# Side-chain swaps in a 63-residue minibinder against a bacterial acetyltransferase

The target is an acetyltransferase from Gammaproteobacteria, possibly one domain of the full protein.

Target sequence: MQLTDFTEVDYPTLINWIRSEELNYLWGGPLYRYPITCQQIAQHCGKDGIYPYLLTIKGEAAGYAELCRESESQYRVCRVFIADRYKGRGYAKQMLQLLVELAKDKFDAQTLTLAVFEHNVVALNLYRALGFQSMAEERCRLPNNEVWPLLRMEKRL

Starting design, the first parent: MLLELNNAELHRFVEIGSRRYERALAAGDRATMEEVRSLFADFGIDFDAQRAAWREQQREARR

The two are predicted to dock like this:
Amino acid sequence: MQLTDFTEVDYPTLINWIRSEELNYLWGGPLYRYPITCQQIAQHCGKDGIYPYLLTIKGEAAGYAELCRESESQYRVCRVFIADRYKGRGYAKQMLQLLVELAKDKFDAQTLTLAVFEHNVVALNLYRALGFQSMAEERCRLPNNEVWPLLRMEKRL
Amino acid sequence: MLLELNNAELHRFVEIGSRRYERALAAGDRATMEEVRSLFADFGIDFDAQRAAWREQQREARR
């Protein structure tokens, strides 16, 4: 298992993973207009401070994530995706461990940040086990006015 | 920049799913209806309840 640079040859793989408008929005927010195109990916991934990675398992594409520079010493984990075939096997945890080491080794990052909904107990427990701590909370509402706290978490490296 | 979600973004997620679900219902496309419901359920959203609330807001906000 390893992270490799996500490059133009990988664009069709991401497009084929994100197969619906609702999945596109859940995964990437307003970043990409569905359907995702190679031009859209090139425009985003070509921006300074955006570092996209492909997770590979025995040479097979298994996931995607980004490190996004917020400052000289602080990076954010963004747009995490695990392909359906690889879900439920602990690969998300392993990918995040690789991202932590990459942020330290390649970028000399001092902190790594992410956001997660409090109700997403599985992801929250994973992030806590990896040493992330909640630093802030935002209140998000569903159409029925139910409040979903969005937790901003930080790990010192 | 931090990724920030707020009421508008959760509303947008529900709106997108709801519109696709309703198009599938009109077409008799049960597979798509189940696909939409499954994504929301996996994320922990009671899709039927949230779609109903979204529809009520659309009706009240129609102007």

Every structure and outcome below is a computed prediction, not a measurement, and no experiment has tested any of them.

1. The first candidate carries L5R + E9R + F13E. It is predicted to bind much more weakly, so the starting design remains the parent. In the parent, binder L5 (loop) rests on target F117, E9 (helix 1) only grazes Y25, and F13 (helix 1) sits among E22, Y25 and L26. The model finds no firm placement for the candidate, so its new contacts cannot be read. A likely factor is F13E, which would bring a negative charge near target E22.

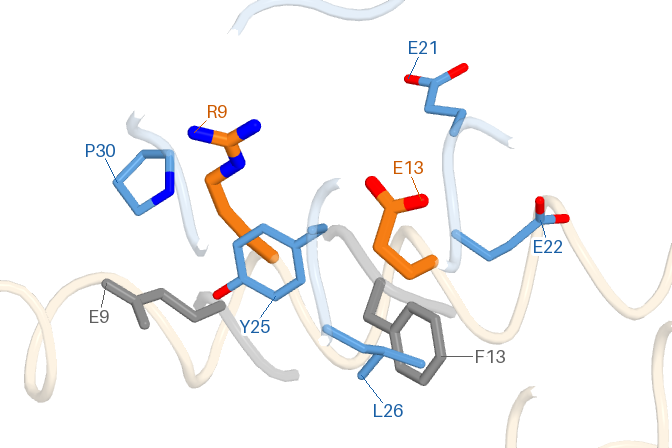
Swaps F13E and E9R, with old side chains in gray, new ones in orange and target residues E21, E22, Y25, L26 and P30 in blue. These views use one predicted model apiece and draw its polar contacts as dashes; only those that persist from model to model count as bonds in the text.

2. Next comes E9K + L10F + F13W, computed to be strongly unfavorable; the parent stands. Binder L10, on helix 1, lies against target F117, C140, L142 and W148, while F13 again covers E22, Y25 and L26. No reliable pose emerges for the candidate. The larger aromatic rings at 10 and 13 may be too bulky for these sites, though the three swaps are not separated.

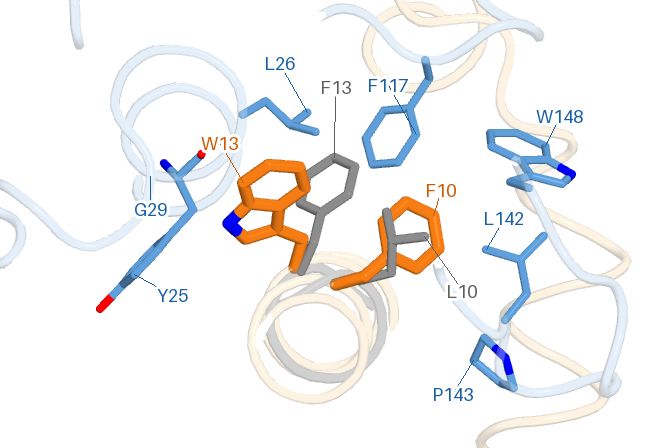
Swaps L10F and F13W near target residues Y25, L26, F117, L142 and W148.

3. The swaps here are L2F + L3D, both in the binder's first loop. By the model, this candidate is far less likely to bind, and the parent is kept. L2 has no steady contact in the parent, and L3 lightly touches target A115 and L150. With the candidate's placement uncertain, the contacts explain little; a charged aspartate beside those nonpolar residues is one plausible cost.

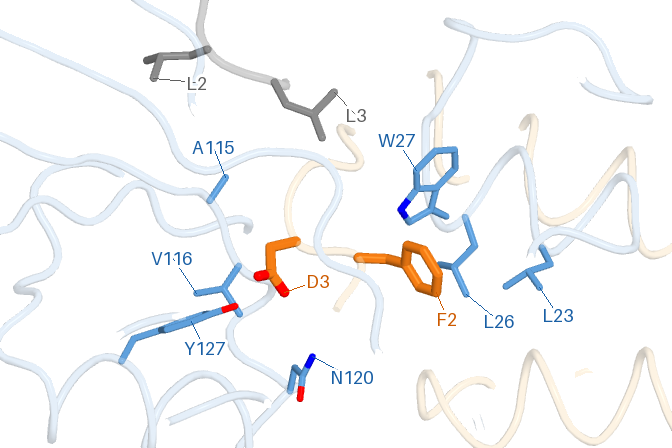
Swaps L2F and L3D, laid onto the earlier design's pose, near target residues L26, W27, A115 and Y127.

4. L2I + G44T changes two loop positions of the binder. The pair is predicted to be very harmful, leaving the parent unchanged. L2 still has no lasting partner in the parent, and G44 only brushes target W148. Isoleucine is also as greasy as leucine. The model gives the candidate no dependable pose, and the contacts do not explain the size of the drop.

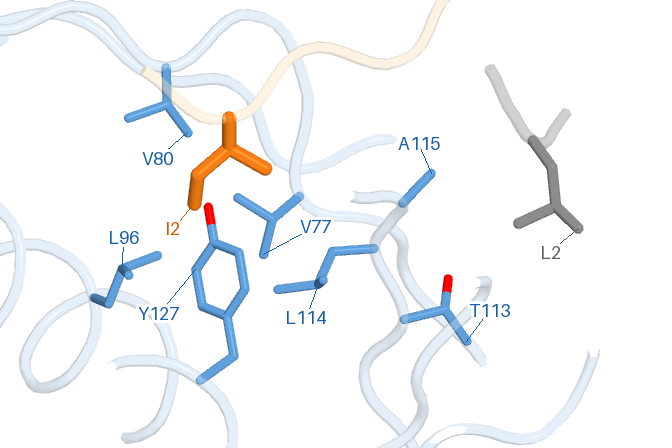
Swap L2I, laid onto the earlier design's pose, near target residues V77, V80, L114 and Y127.

5. This candidate combines F13L + I45M + Q50N. It is predicted to bind more tightly, and all three swaps pass into the new parent. L13 keeps F13's contacts with target E22, Y25 and L26, and M45 (loop) keeps L142 and W148. N50, on helix 3, holds L142 and N144 and its side-chain H-bond to the backbone of N144, but gives up P143 and a second H-bond to N144. Elsewhere, H11 gains an H-bond to the backbone of R141, L5 shifts from F117 to L26, and W54 and Q57 lose contacts with P143. Smaller side chains at 13 and 50 may fit better, but no swap can be credited alone.

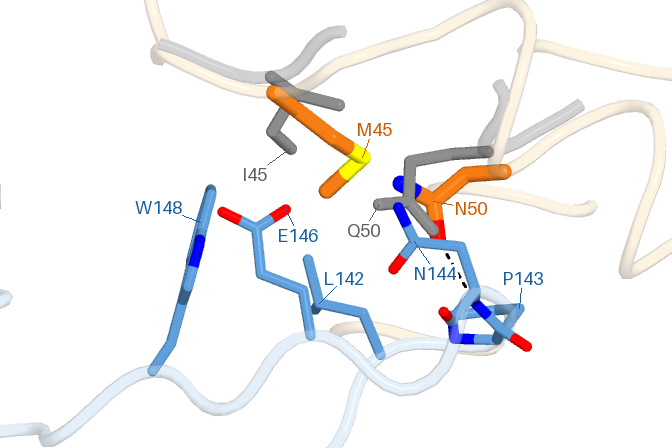
Swaps Q50N and I45M near target residues L142, P143, N144 and W148.

6. L2Y + I16V + F43L is computed to be highly unfavorable against the new parent, which stays. There, binder L2 nestles among target V77, V80, L114 and Y127; Y2 merely touches L26. V16 (helix 1) retains E21, E22 and Y25. L43 (helix 2) keeps L26, W148 and its backbone H-bond to H119 but loses F117, while N7 gains R141. The likeliest cost is L2's lost nonpolar contacts, since tyrosine is larger and more polar.

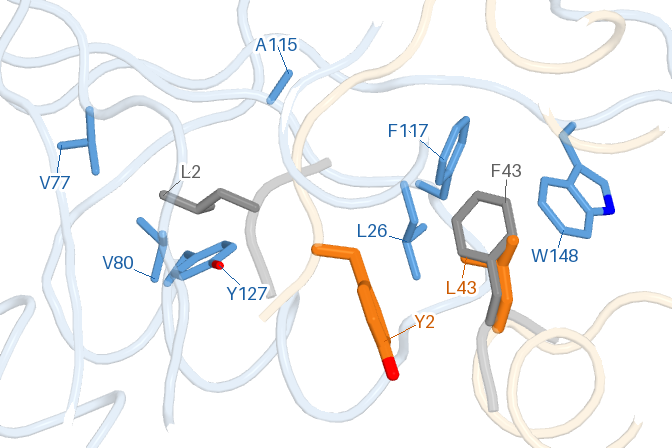
Swaps L2Y and F43L near target residues L26, V77, V80, F117 and W148.

7. With I16N + L39W + G44S, the candidate is predicted to bind far more weakly, and nothing is carried forward. In the parent, I16 contacts target E21, E22 and Y25, L39 (helix 2) covers E22, L23 and L26, and G44 lightly meets H119 and W148. The candidate has no trustworthy pose. Polar asparagine for greasy isoleucine, or the bulk of tryptophan, could be responsible.

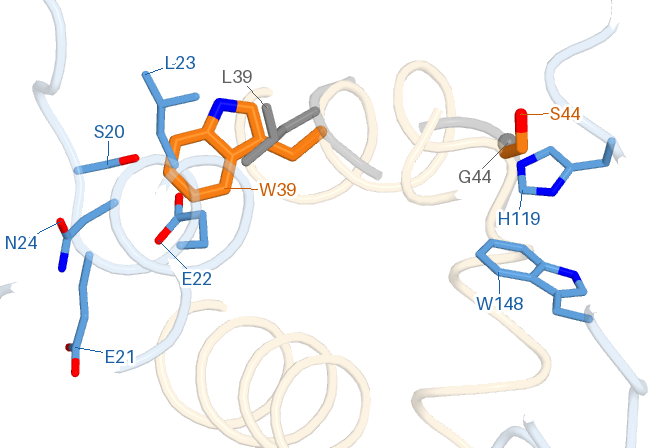
Swaps L39W and G44S, laid onto the earlier design's pose, near target residues E22, L23, H119 and W148.

8. N7S + F43I is predicted to be helpful, and both swaps join the parent. S7, on helix 1, keeps its side-chain H-bond to the backbone of target R141 but drops C140. I43 holds L26, W148 and the backbone H-bond to H119, without F117. H11 gains L142, while L5 loses L26 and L10 loses C140 and L142. More contacts vanish than appear, so the contact changes do not explain the gain.

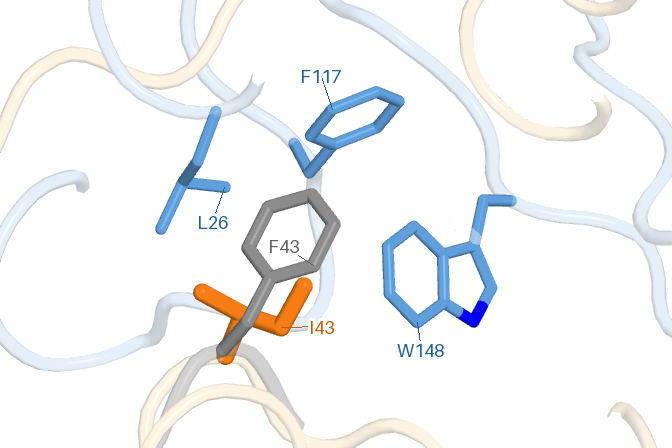
Swap F43I near target residues L26, F117 and W148.

9. The next set is L2Y + N6H + N50S. The model rates it far less likely to bind, and the parent is retained. L2 contacts target V77, V80 and Y127 there, N6 (loop) grazes E138 and C140, and N50 reaches L142 and N144, with an H-bond to the backbone of N144. No clear pose is recovered. Tyrosine at 2 again replaces a smaller, greasier side chain, which may contribute.

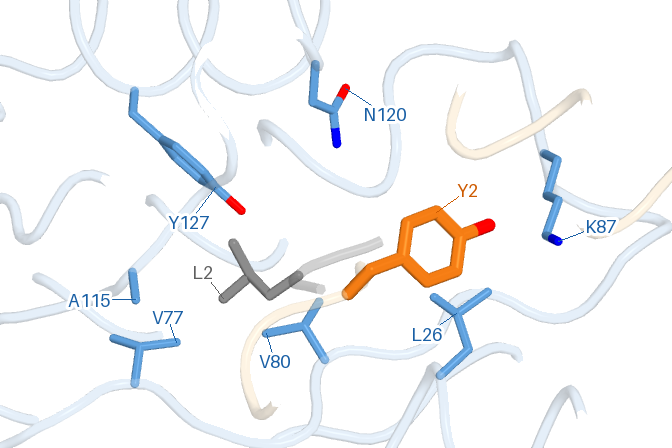
Swap L2Y near target residues L26, V77, V80 and Y127.

10. L3A + E9Q + E35D touches the first loop, helix 1 and helix 2. It is more likely to bind, by the model, and all three swaps enter the parent. L3 had rested on target L26 and F117; A3 instead meets G28 and forms a backbone-to-backbone H-bond with L26. Q9 keeps Y25 but loses P30. E35 had sat near the like-charged E22, whereas D35 has no steady contact. M1 also reaches K87, L5 reaches Y25, and S7 settles against R141. Relief of repulsion around E22 may help, but the swaps are not separated.

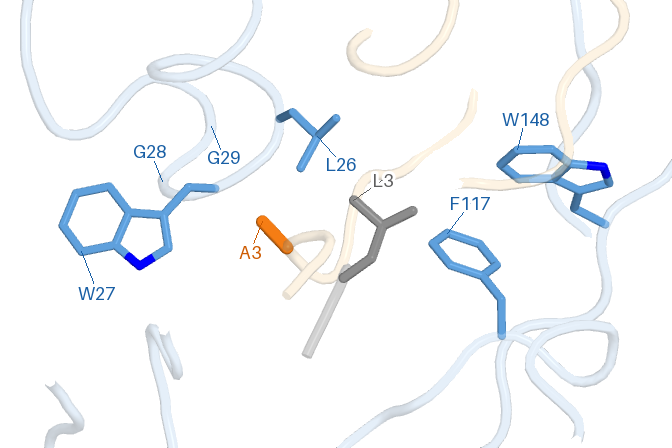
Swap L3A near target residues L26, W27, G28 and F117.

11. Under L2F + H11F + L13M, binding is predicted to be weaker, and the parent holds. F2 keeps L2's contacts with target L26 and F117, and M13 keeps Y25 and L26. F11 (helix 1) retains P143 but loses L142 and H11's side-chain H-bond to the backbone of R141; M1 also leaves K87. That lost H-bond is a reasonable explanation, because phenylalanine's side chain cannot replace it.

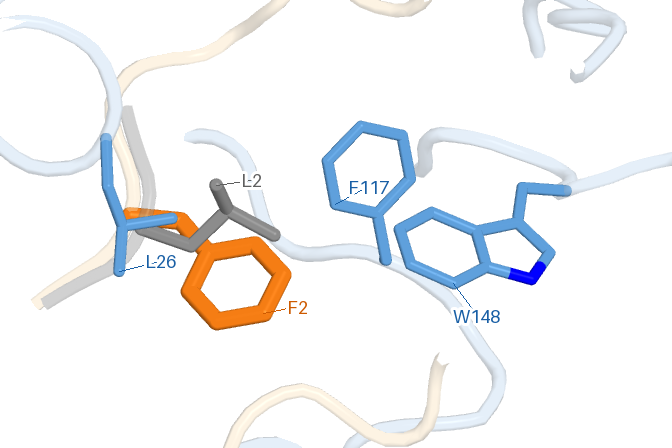
Swap L2F near target residues L26, F117 and W148.

12. R12Y + R20Q + A53L is computed to be severely unfavorable, so the parent does not change. On helix 1, R12 lies against target Y25 and R20 forms a salt bridge with E22; on helix 3, A53 meets P143 and N144. The candidate's pose is unresolved. Uncharged glutamine cannot form that salt bridge, which may account for part of the loss.

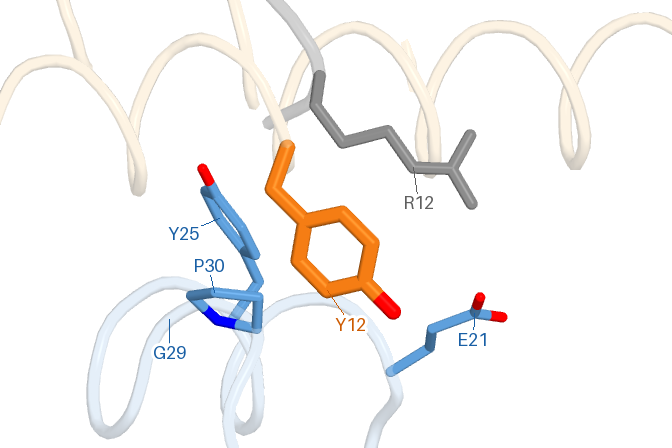
Swap R12Y near target residues E21, Y25, G29 and P30.

13. Three helix 1 swaps, L10Y + L13I + V14A, make up this candidate. They are predicted to be very harmful together, and the parent remains. L10 contacts target F117 and W148, L13 contacts Y25 and L26, and V14 contacts P143. The model cannot place the candidate with confidence. Tyrosine's added size and polarity at 10 are a possible cause.

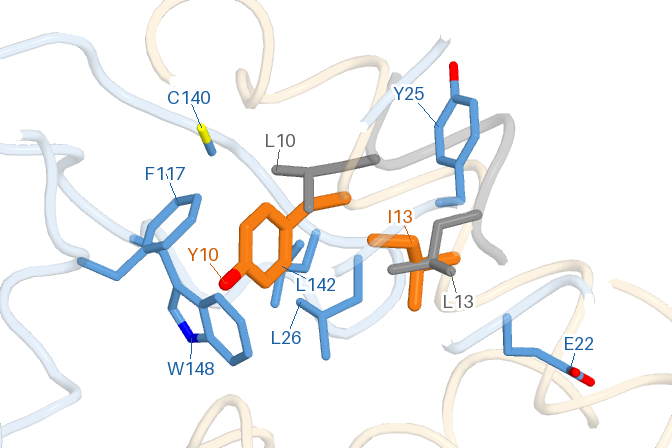
Swaps L10Y and L13I near target residues Y25, L26, F117, L142 and W148.

14. A3T + L10Q is predicted to bind much more weakly, and the parent is kept. T3 touches target F117 but loses A3's backbone H-bond with L26 and its contact with G28. Q10 keeps F117 and gains L142 but loses W148. M1 moves from K87 to W27, and L2 from L26 and F117 to V77 and V80. A polar glutamine in L10's greasy setting is a probable cost.

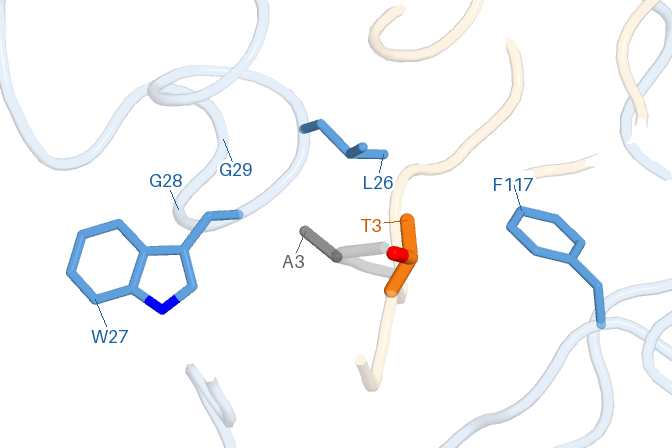
Swap A3T near target residues L26, W27, G28 and F117.

15. L10W + V36H + A53E is far less likely to bind, by the model; the parent stands. L10 lies on target F117 and W148, V36 (helix 2) barely meets E22, and A53 touches P143 and N144. No pose can be relied on. Tryptophan may be too large at 10, although its companions could also contribute.

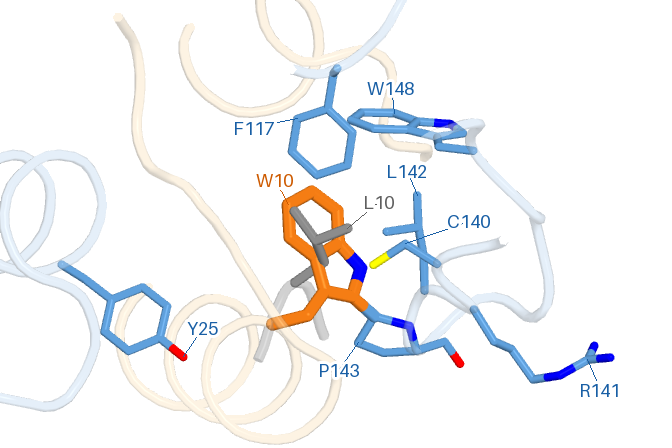
Swap L10W near target residues F117, C140, L142 and W148.

16. Q9E + M45I returns two positions to their starting residues. The pair is computed to be unfavorable, and the parent keeps Q9 and M45. E9 holds target Y25 and regains P30, while I45 still covers L142 and W148. M1 trades F81 and K87 for V80, L2 gains W148, and I43 loses it. The swapped positions keep their contacts, so the cause is unclear.

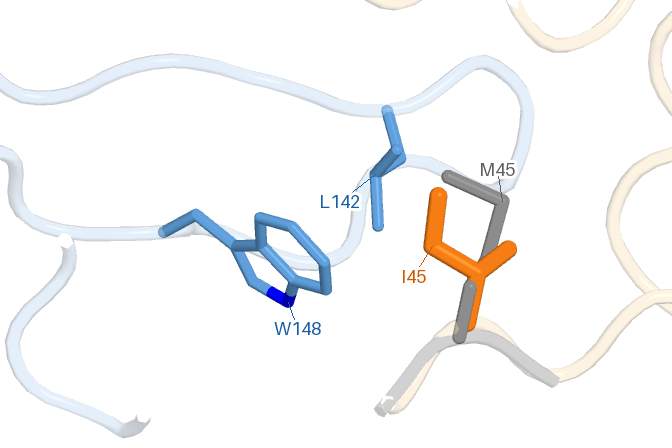
Swap M45I near target residues L142 and W148.

17. L10R + M45I + N50A is predicted to be strongly harmful, and the parent is unchanged. R10 keeps target F117, gains L150 and makes a side-chain H-bond to the backbone of W148. I45 trades L142 for H119. A50 loses L142, N144 and the H-bond to the backbone of N144, while S7 loses R141, M1 loses K87 and Q9 gains P30. Alanine's side chain cannot form N50's H-bond, a likely part of the cost.

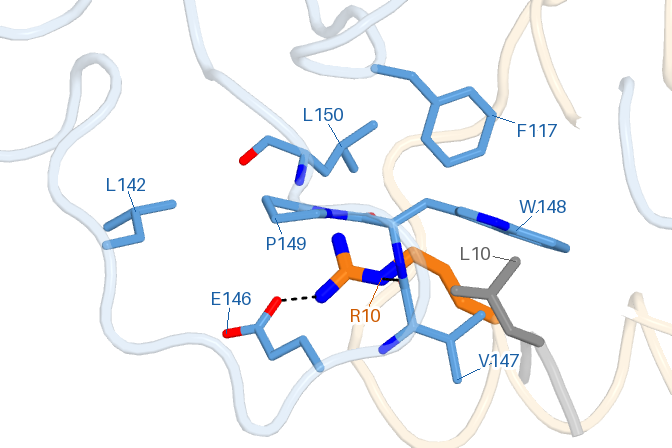
Swap L10R near target residues F117, L142, W148 and L150.

The best design overall is the parent set by candidate 10, carrying L3A, N7S, E9Q, F13L, E35D, F43I, I45M and Q50N. It is predicted to bind far more tightly than the starting design.

Final design: MLAELNSAQLHRLVEIGSRRYERALAAGDRATMEDVRSLFADIGMDFDANRAAWREQQREARR

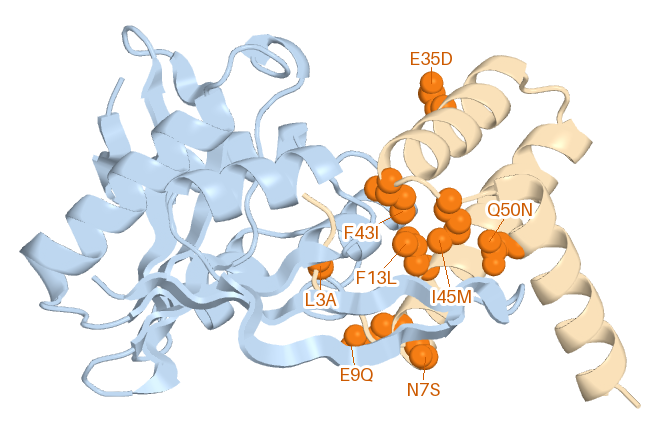
The whole final complex, with the target in pale blue, the binder in pale orange and the side chains that differ from the start as orange spheres.

**What this target wants from a binder**

The predictions favor a greasy center framed by a few polar contacts. Binder L10 faces target F117 and W148, and phenylalanine, tyrosine, tryptophan, glutamine and arginine there all appear in much weaker candidates, though always beside other swaps. Leucine is also the best-supported choice at 2 and 13, with I43 and M45 completing the nonpolar surface against L26, L142 and W148. Position 3 favors small alanine close to L26 and G28.

Around that center, S7 and H11 are modelled with side-chain H-bonds to the backbone of R141, and N50 with one to the backbone of N144; serine and alanine at 50 both occur in failing sets. Charge should complement the target: R20 pairs with E22, and E4 with R76 and R152. The predictions advise against acidic side chains near E22, bulky or polar replacements at 10, and larger or charged ones at 53. Because swaps were nearly always tested in groups, these are leanings, not isolated effects.